Sequence variants of a minibinder against an Agaricales protein

The target is a fungal-type protein kinase domain-containing protein from Agaricales, and the sequence used here may be just one domain of it.

Target sequence: MLFTFRRREVPWEVVDSKSVHPVPMYYEDEDIDIVTVAEADTCGTYVFDVKNWKRGNELRNAVLFAQKQLLKNVSNNGYNVLLLESWQLTVLRRGKHHRVEVRYNGRPARAVGKQPSRRPPPFIGVLGGDPQTA

The binder is a helical miniprotein of 74 residues.

Starting binder sequence: SRKELLDELLEVINEVAILMRKVRELGLPKSARKIANKALRALHKIGEDGQDPKKMIKVLEKAKAEFEEAIAAN

Backbone model:
């Protein structure tokens, strides 16, 4: 038997890719008291299948969700902030189906005292049409 | 093109992010750390609506040059 007739699925095609290297999330003059820093970075990978691809907030919302989920995950170990956040976003298409993949990274840490304001993922504002509504 | 402009902005952002980490790791003087805070504010503003990429590139390129000068002086 020289050849199987089993057909390969049509592969996912990358149609967009963006990445942001680690960015410090807190100012040096910010009054934040870090009492514990995790020994390693934490990473999460989040996949979104989009049935009705519309030009809107899907990319931005995916990265926002990834940050929120990573923060929730590290809270189980007593951490409440991420230092040096970074992310990678890949948009894939297969026929009329779209998939967004986000990898989100950060160094978990525990801050005490006055809680700092949470900041959105770095460079999120260039992800599609959301910045144009202003 | 807008794609080329955004690619340039991403490149400058990532270069400045590397320099900000170096300034913090090297323990440079207060003046260099103030420049790092200004650059970080500029990076955070790119995450907000209405920022002009050309203006942000200029701000970040200036911060980059100031970081490079401060690092070389120490």
């Amino acid at each position: 038997m020289l050849f199987t007739f089993r057909r390969r699925e049509v592969p996912w095609e990358v149609v967009d890719s963006k990445s942001v290297h680690p960015v410090p999330m807190y100012y040096e003059d910010e009054d934040i008291d870090i009492v514990t820093v995790a020994e390693a970075d934490t990473c999460g990978t989040y996949v979104f299948d989009v049935k009705n691809w519309k030009r809107g907030n899907e990319l931005r919302n995916a990265v926002l969700f990834a940050q929120k989920q990573l923060l929730k995950n590290v809270s189980n170990n007593g951490y409440n902030v991420l230092l040096l956040e970074s992310w990678q976003l890949t948009v894939l298409r297969r026929g009329k189906h779209h998939r967004v993949e986000v990898r989100y990274n950060g160094r978990p840490a525990r801050a005490v005292g006055k809680q700092p304001s949470r900041r959105p993922p770095p460079f999120i504002g260039v992800l599609g049409g959301d910045p144009q509504t202003a | 093109s807008r794609k080329e402009l955004l690619d340039e902005l991403l490149e400058v952002i990532n270069e400045v992010a590397i320099l900000m980490r170096k300034v913090r790791e090297l323990g440079l003087p207060k003046s260099a750390r103030k420049i790092a805070n200004k650059a970080l504010r500029a990076l955070h503003k790119i995450g907000e609506d209405g920022q002009d990429p050309k203006k942000m590139i200029k701000v970040l390129e200036k911060a980059k040059a100031e970081f490079e000068e401060a690092i070389a002086a120490n």

The site centres on target residues K18 to D29, a short strand running into a long loop. This stretch offers exposed backbone, the rings of H21, P22, P24 and Y27, and the acidic pair E28 and D29. Target F123 and V126 add a hydrophobic patch, with R60, L84 and R119 completing the site. The binder lays its first two helices across this surface.

Every structure and binding outcome described here comes from computation, with nothing measured. Each mutant is made from the running best, initially the starting design, and compared with it. Mutated positions always belong to the binder.

1. I to D at position 18 is predicted to strengthen binding greatly. On helix 1, the isoleucine only grazes target H21, whereas the aspartate lies against the ring and hydrogen-bonds to it. A carboxylate suits the ring nitrogens of a histidine, which probably explains the gain. This mutant becomes the running best.

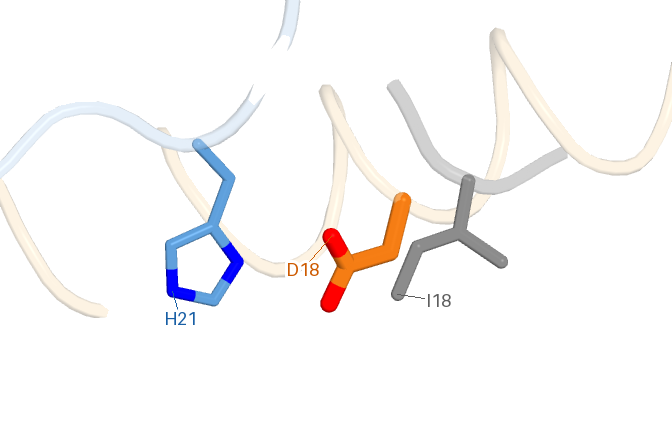
I to D at position 18 beside target H21, with the old side chain in gray, the new one in orange and the target in blue. In every panel, a dashed line is a polar contact in that particular model; the discussion ignores those that don't recur across predictions.

2. With M to I at position 20, predicted binding is essentially unchanged. Both side chains reach from helix 1 to target P24. The proline ring seems content with either a flexible or a branched hydrophobic neighbour, and the running best keeps M20.

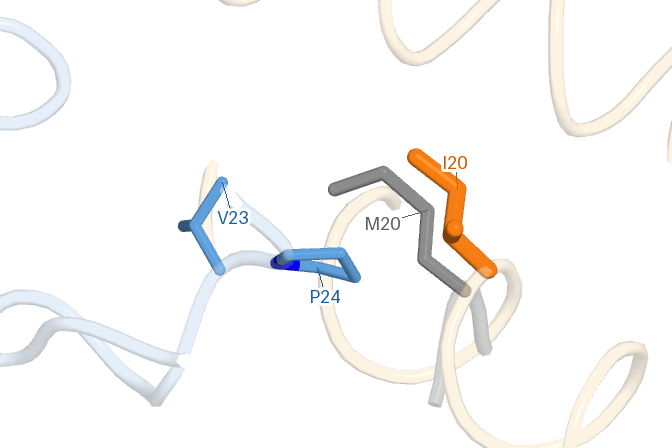
M to I at position 20, with target V23 and P24.

3. I to A at position 46 leaves predicted binding about where it was. In the current running best, this helix 2 isoleucine has no persistent contact with the target, and the alanine has none either. Trimming it costs no contact and brings none, so the mutation is not kept.

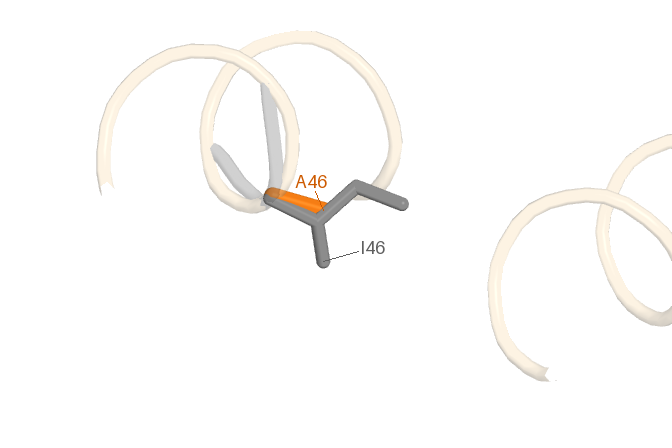
I to A at position 46, with no target residue near enough to be drawn.

4. N to W at position 37 makes no appreciable difference to predicted binding. On helix 2, the asparagine's hydrogen bond to the backbone of target E28 gives way to tryptophan contacts with target Y27 and E30. Binder R24 and A36 also meet Y27, but binder R41 and H44 lose their packing against it, and R41 loses its salt bridge to target D29. The exchanges appear to cancel, and N37 stays.

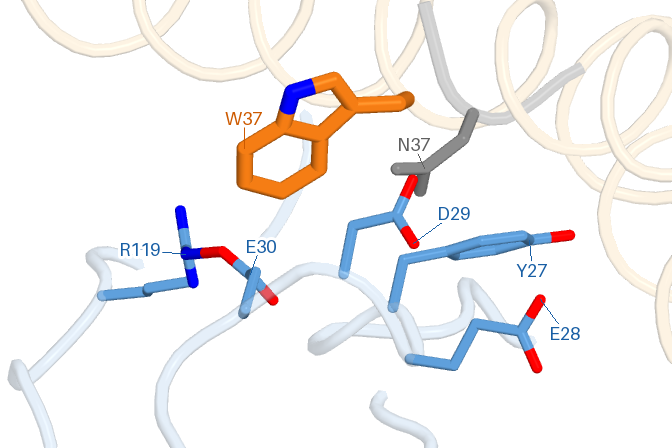
N to W at position 37, among target Y27, E28, D29, E30 and R119.

5. K to R at position 3, together with R to I at position 21, leaves predicted binding much the same. Binder R3 forms a new salt bridge with target D16. Further along helix 1, I21 still rests against target P24 and L84 but lacks the arginine's packing and backbone hydrogen bond at target P22. A gain may be offsetting a loss, or both may be minor. Neither mutation is carried forward.

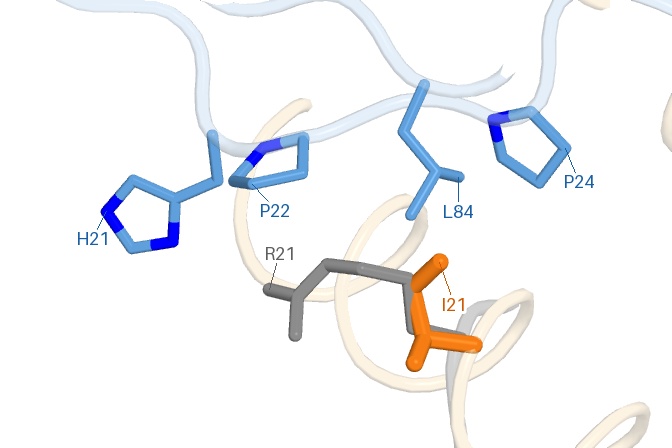
R to I at position 21, with target H21, P22, P24 and L84.

6. D to K at position 7 and I to G at position 13 are jointly predicted to strengthen binding. Both lie on helix 1, where neither residue at position 7 engages the target. Glycine gives up most of the isoleucine's contact with target F123, while binder L10 and I46 come against that ring. Removing bulk may let F123 settle differently, outweighing lost polar links from binder N37 and R41 to target E28 and D29. The two mutations cannot be credited separately, and both enter the running best.

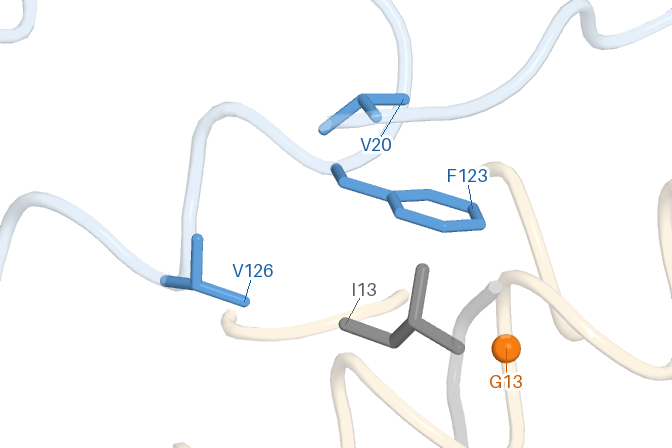
I to G at position 13, with target V20, F123 and V126.

7. On this new background, M to I at position 20 again leaves predicted binding level. Contact with target P24 persists. Binder N37 and R41 recover their polar links to target E28 and D29, while binder R24 loses its packing against E28. Restoring those links brings no evident net benefit, and the running best stands.

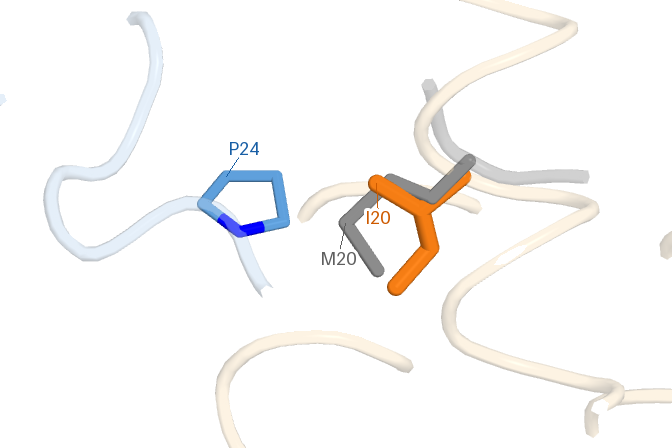
M to I at position 20, next to target P24.

8. Combining M to Y at position 20 with E to D at position 48 has little effect on predicted binding. The tyrosine covers target P24 and adds a hydrogen bond to target E28, but binder R24 loses its contact with P24 and its bond to the backbone of target Y26. One grip on the loop seems to replace another. Position 48, in a binder loop, has no lasting target contact either way. Both mutations are left behind.

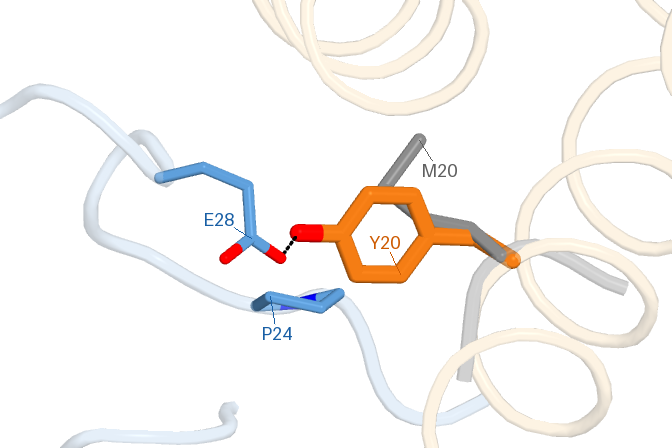
M to Y at position 20, with target P24 and E28.

9. N to S at position 14 is predicted to weaken binding sharply. From helix 1, the asparagine hydrogen-bonds to the backbone of target S19 and H21 and lies against V20 and H21. Serine retains only the packing with H21, and binder L10 loses target K18. An amide can donate and accept hydrogen bonds along an exposed backbone, and serine is probably too short to do that job here. N14 stays.

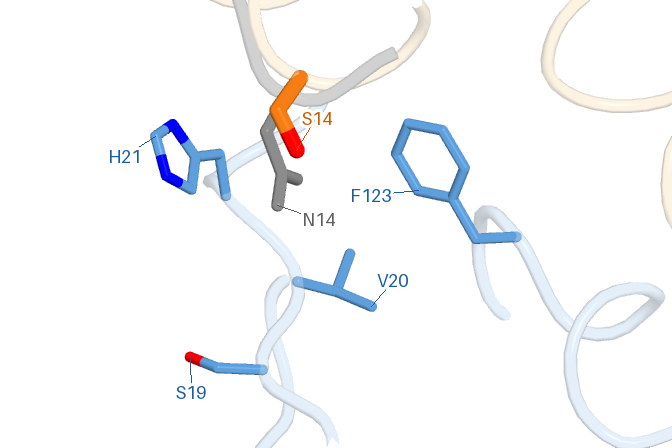
N to S at position 14, with target S19, V20, H21 and F123.

10. When E to D at position 48 is made alone, predicted binding is unchanged. Neither acid holds on to the target from this loop position, so shortening the side chain while keeping its charge has little to disturb. The running best retains E48.

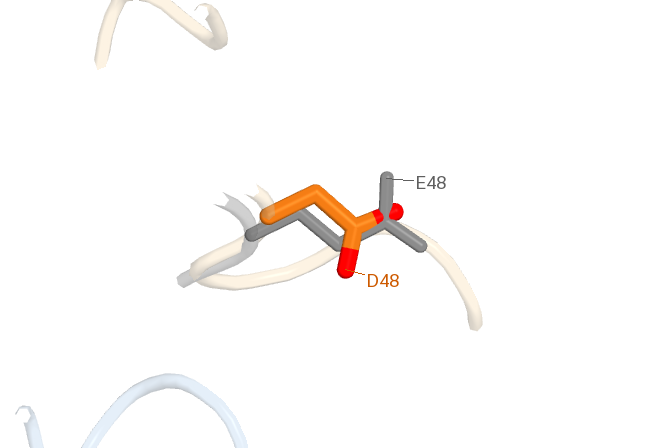
E to D at position 48, with no target residue close enough to show.

11. With R to Y at position 21, predicted binding is reduced. The arginine lies along target P22 and P24 and hydrogen-bonds to the P22 backbone, whereas tyrosine finds no stable contact. Binder R24 also loses its bond to the backbone of target Y26. Isoleucine kept some packing and was tolerated in mutant 5, albeit alongside another mutation, so the trouble may be losing the packing as well as the hydrogen bond. R21 is retained.

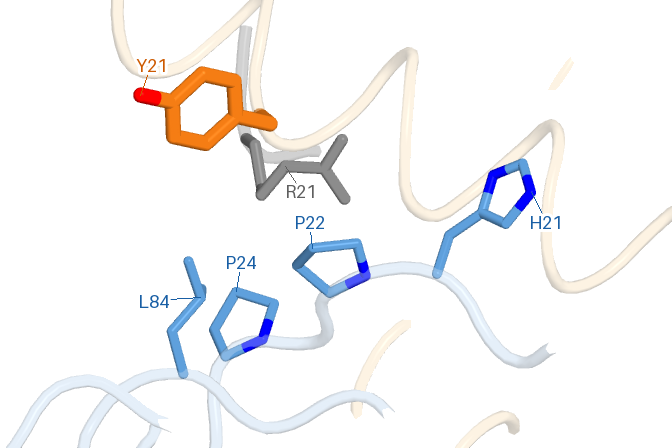
R to Y at position 21, with target H21, P22, P24 and L84.

12. L to M at position 43 neither improves nor reduces predicted binding appreciably. On helix 2, methionine keeps the leucine's contact with target F123, reaches target V23 and makes a main-chain hydrogen bond to F123. The contacts do not explain why these additions bring no benefit, and L43 stays.

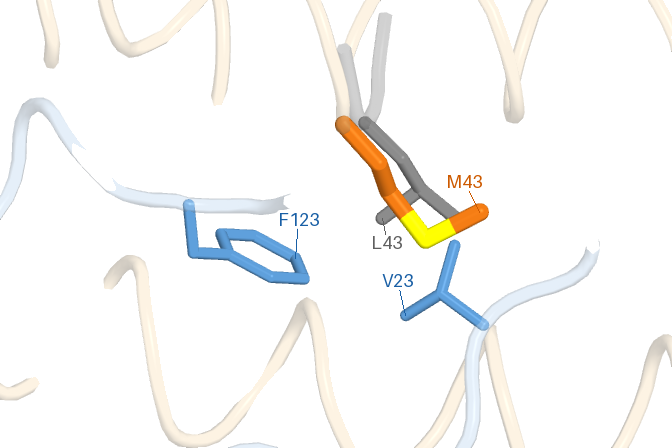
L to M at position 43, with target V23 and F123.

13. After N to K at position 37, predicted binding is about the same. Here the asparagine only skims target Y27, E28 and D29, while lysine lies against Y27 and forms a salt bridge with D29. Binder R33 meanwhile loses its packing with target E28. The charge suits this acidic loop, but surface salt bridges compete with water and may yield little. The mutation is not kept.

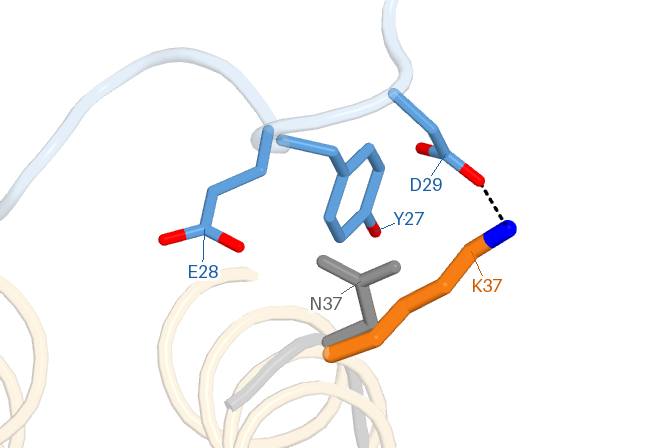
N to K at position 37, with target Y27, E28 and D29.

14. N to T at position 14, paired with I to F at position 46, greatly reduces predicted binding. Like serine, threonine touches target H21 but lacks the backbone hydrogen bonds to S19 and H21. The phenylalanine meets target G125 and V126 in place of F123, with a main-chain hydrogen bond to G125. Mutant 9 makes the loss of binder N14 the likely main cause, although bulk at position 46 may contribute. Both mutations are dropped.

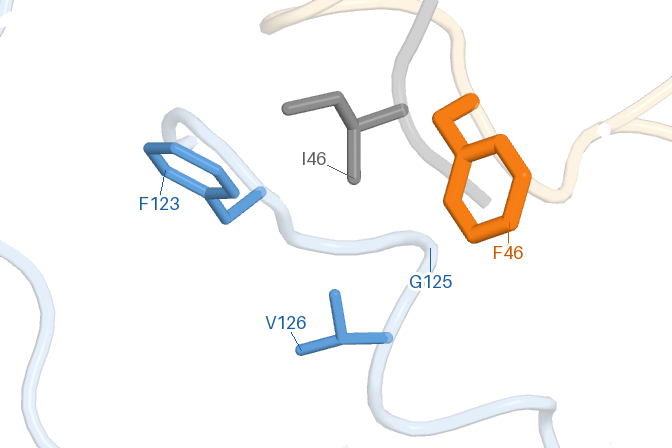
I to F at position 46, with target F123, G125 and V126.

15. L to E at position 10 with D to G at position 18 is predicted to weaken binding. The glutamate forms a salt bridge with target K18 and touches V126, but gives up the leucine's contact with target F123. Glycine removes the hydrogen bond and packing at target H21. Mutant 1 suggests that losing D18 is costly, though a charge beside the hydrophobic patch could also hurt. The running best is unaltered.

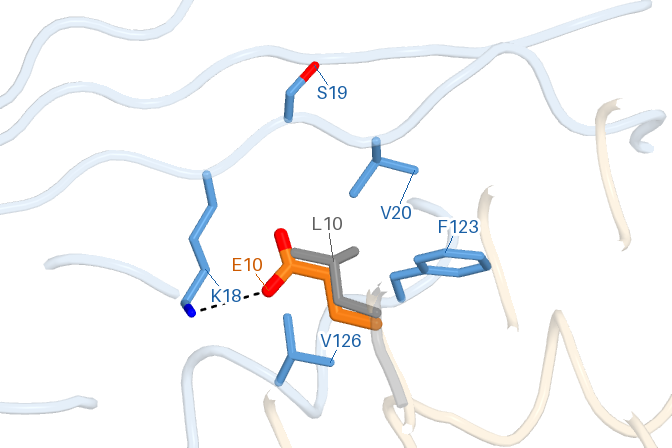
L to E at position 10, with target K18, S19, V20, F123 and V126.

16. G to A at position 47 leaves predicted binding effectively unchanged. Near the end of helix 2, the glycine brushes target R60 and G125, while alanine contacts target P120. There appears to be room for a methyl group but no clear reward for it, so G47 remains.

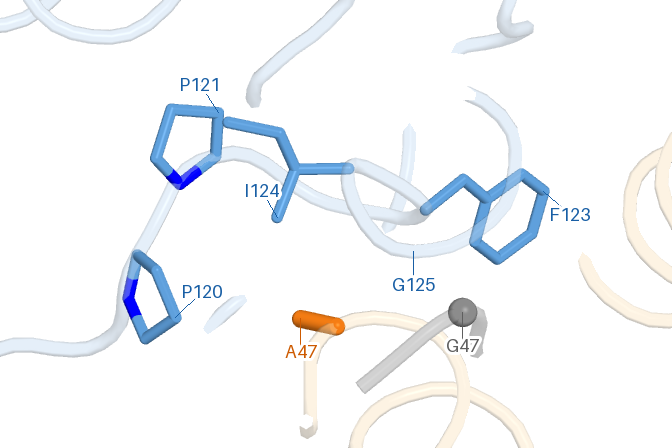
G to A at position 47, with the old binder laid onto the new pose beside target P120, P121, F123, I124 and G125.

17. L to F at position 6 produces no real shift in predicted binding. Early in helix 1, the leucine makes glancing contact with target V126, and the larger ring reaches target G129 instead. A glycine offers little surface to bury, which may be why the extra size earns nothing. L6 is kept.

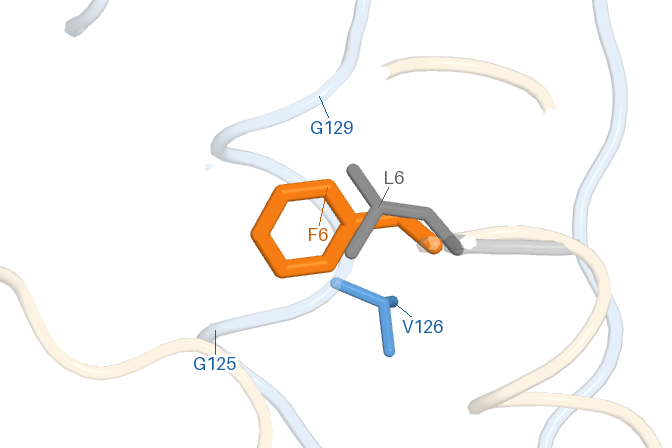
L to F at position 6, with target G125, V126 and G129.

18. I to A at position 46, made on the present running best, is predicted to strengthen binding. The isoleucine sits against target F123, which alanine scarcely reaches. Binder L9 now meets that ring, and binder L28 and N37 gain contacts with target E28, although binder L10 loses target K18. A smaller residue may let the helices seat better around F123. The same mutation was neutral in mutant 3, before K7 and G13 were present and when I46 had no lasting target contact, so its value appears to depend on background. A46 joins the running best.

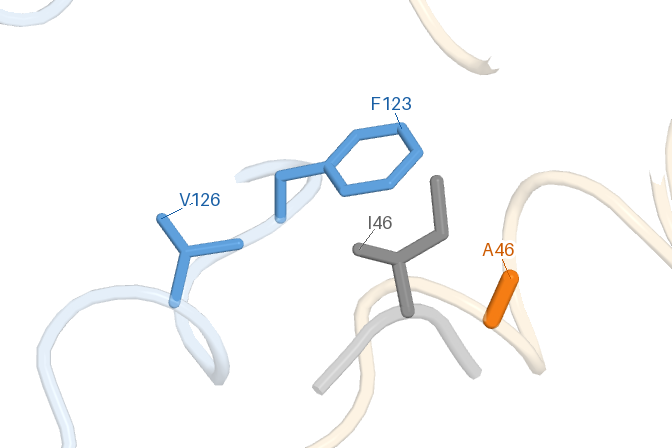
I to A at position 46, with target F123 and V126.

19. A to L at position 46 reduces predicted binding. Leucine restores direct packing with target F123, but binder L9 loses that ring, binder L6 loses target V126, and binder N37 loses its bond to the backbone of target E28. This reverses much of the previous rearrangement and supports the idea that bulk here displaces more useful contacts. A46 stays.

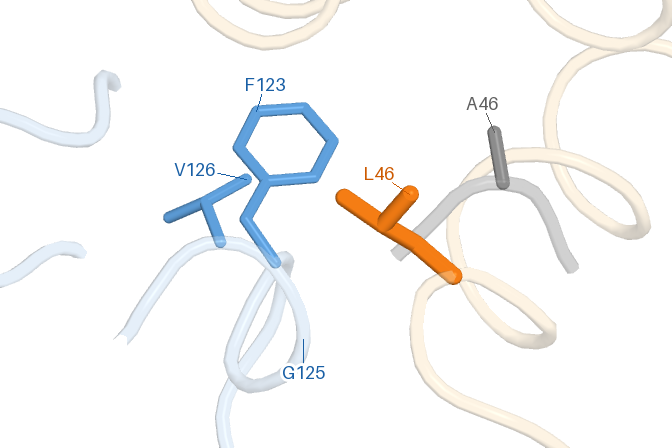
A to L at position 46, with target F123, G125 and V126.

The best design overall is mutant 18, which carries D to K at position 7, I to G at position 13, I to D at position 18 and I to A at position 46. Its predicted binding is greatly improved over the start, and its interface is modelled with confidence.

Final binder sequence: SRKELLKELLEVGNEVADLMRKVRELGLPKSARKIANKALRALHKAGEDGQDPKKMIKVLEKAKAEFEEAIAAN

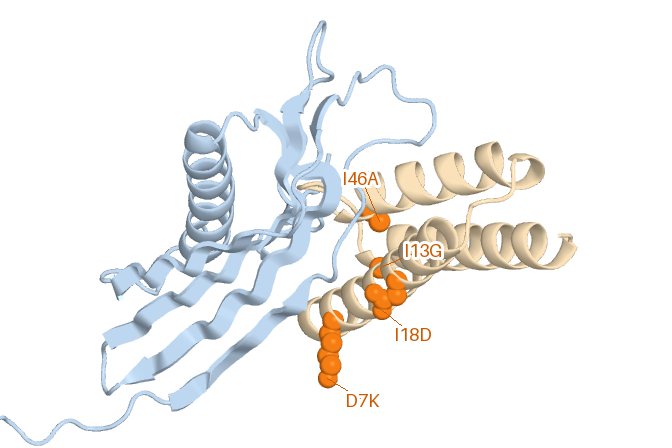
The whole final complex, with the target in pale blue, the binder in pale orange and the side chains that differ from the start as orange spheres.

For this target, the predictions favor precise polar contacts from helix 1. Binder position 14 is best served by asparagine, whose amide bonds to the backbone of target S19 and H21, and position 18 by aspartate, which engages H21. Binder R21 and R24 continue along the target loop, lying against its prolines and bonding to its backbone, with R24 also pairing with target E28. Binder position 20 accepts several side chains with hydrophobic surface for target P24.

Around target F123, the predictions favor a hydrophobic lining with room inside it. Binder L9, L10, L43 and L60 supply the contact, while positions 13 and 46 are small. The evidence for alanine at 46 is direct but depends on background, and glycine at 13 is only ever introduced together with lysine at 7. Binder L40, R41, H44 and D49 complete the modelled interface, though no mutant tests them.

The changes predicted to be worth avoiding are a short hydroxyl side chain at binder position 14, tyrosine at 21, renewed bulk at 46, and the combination of an acid at 10 with loss of D18. Extra contacts from positions 6, 37, 43 or 47 bring no clear predicted gain, so the priorities are to preserve the hydrogen bonds around target H21 and to leave space for target F123.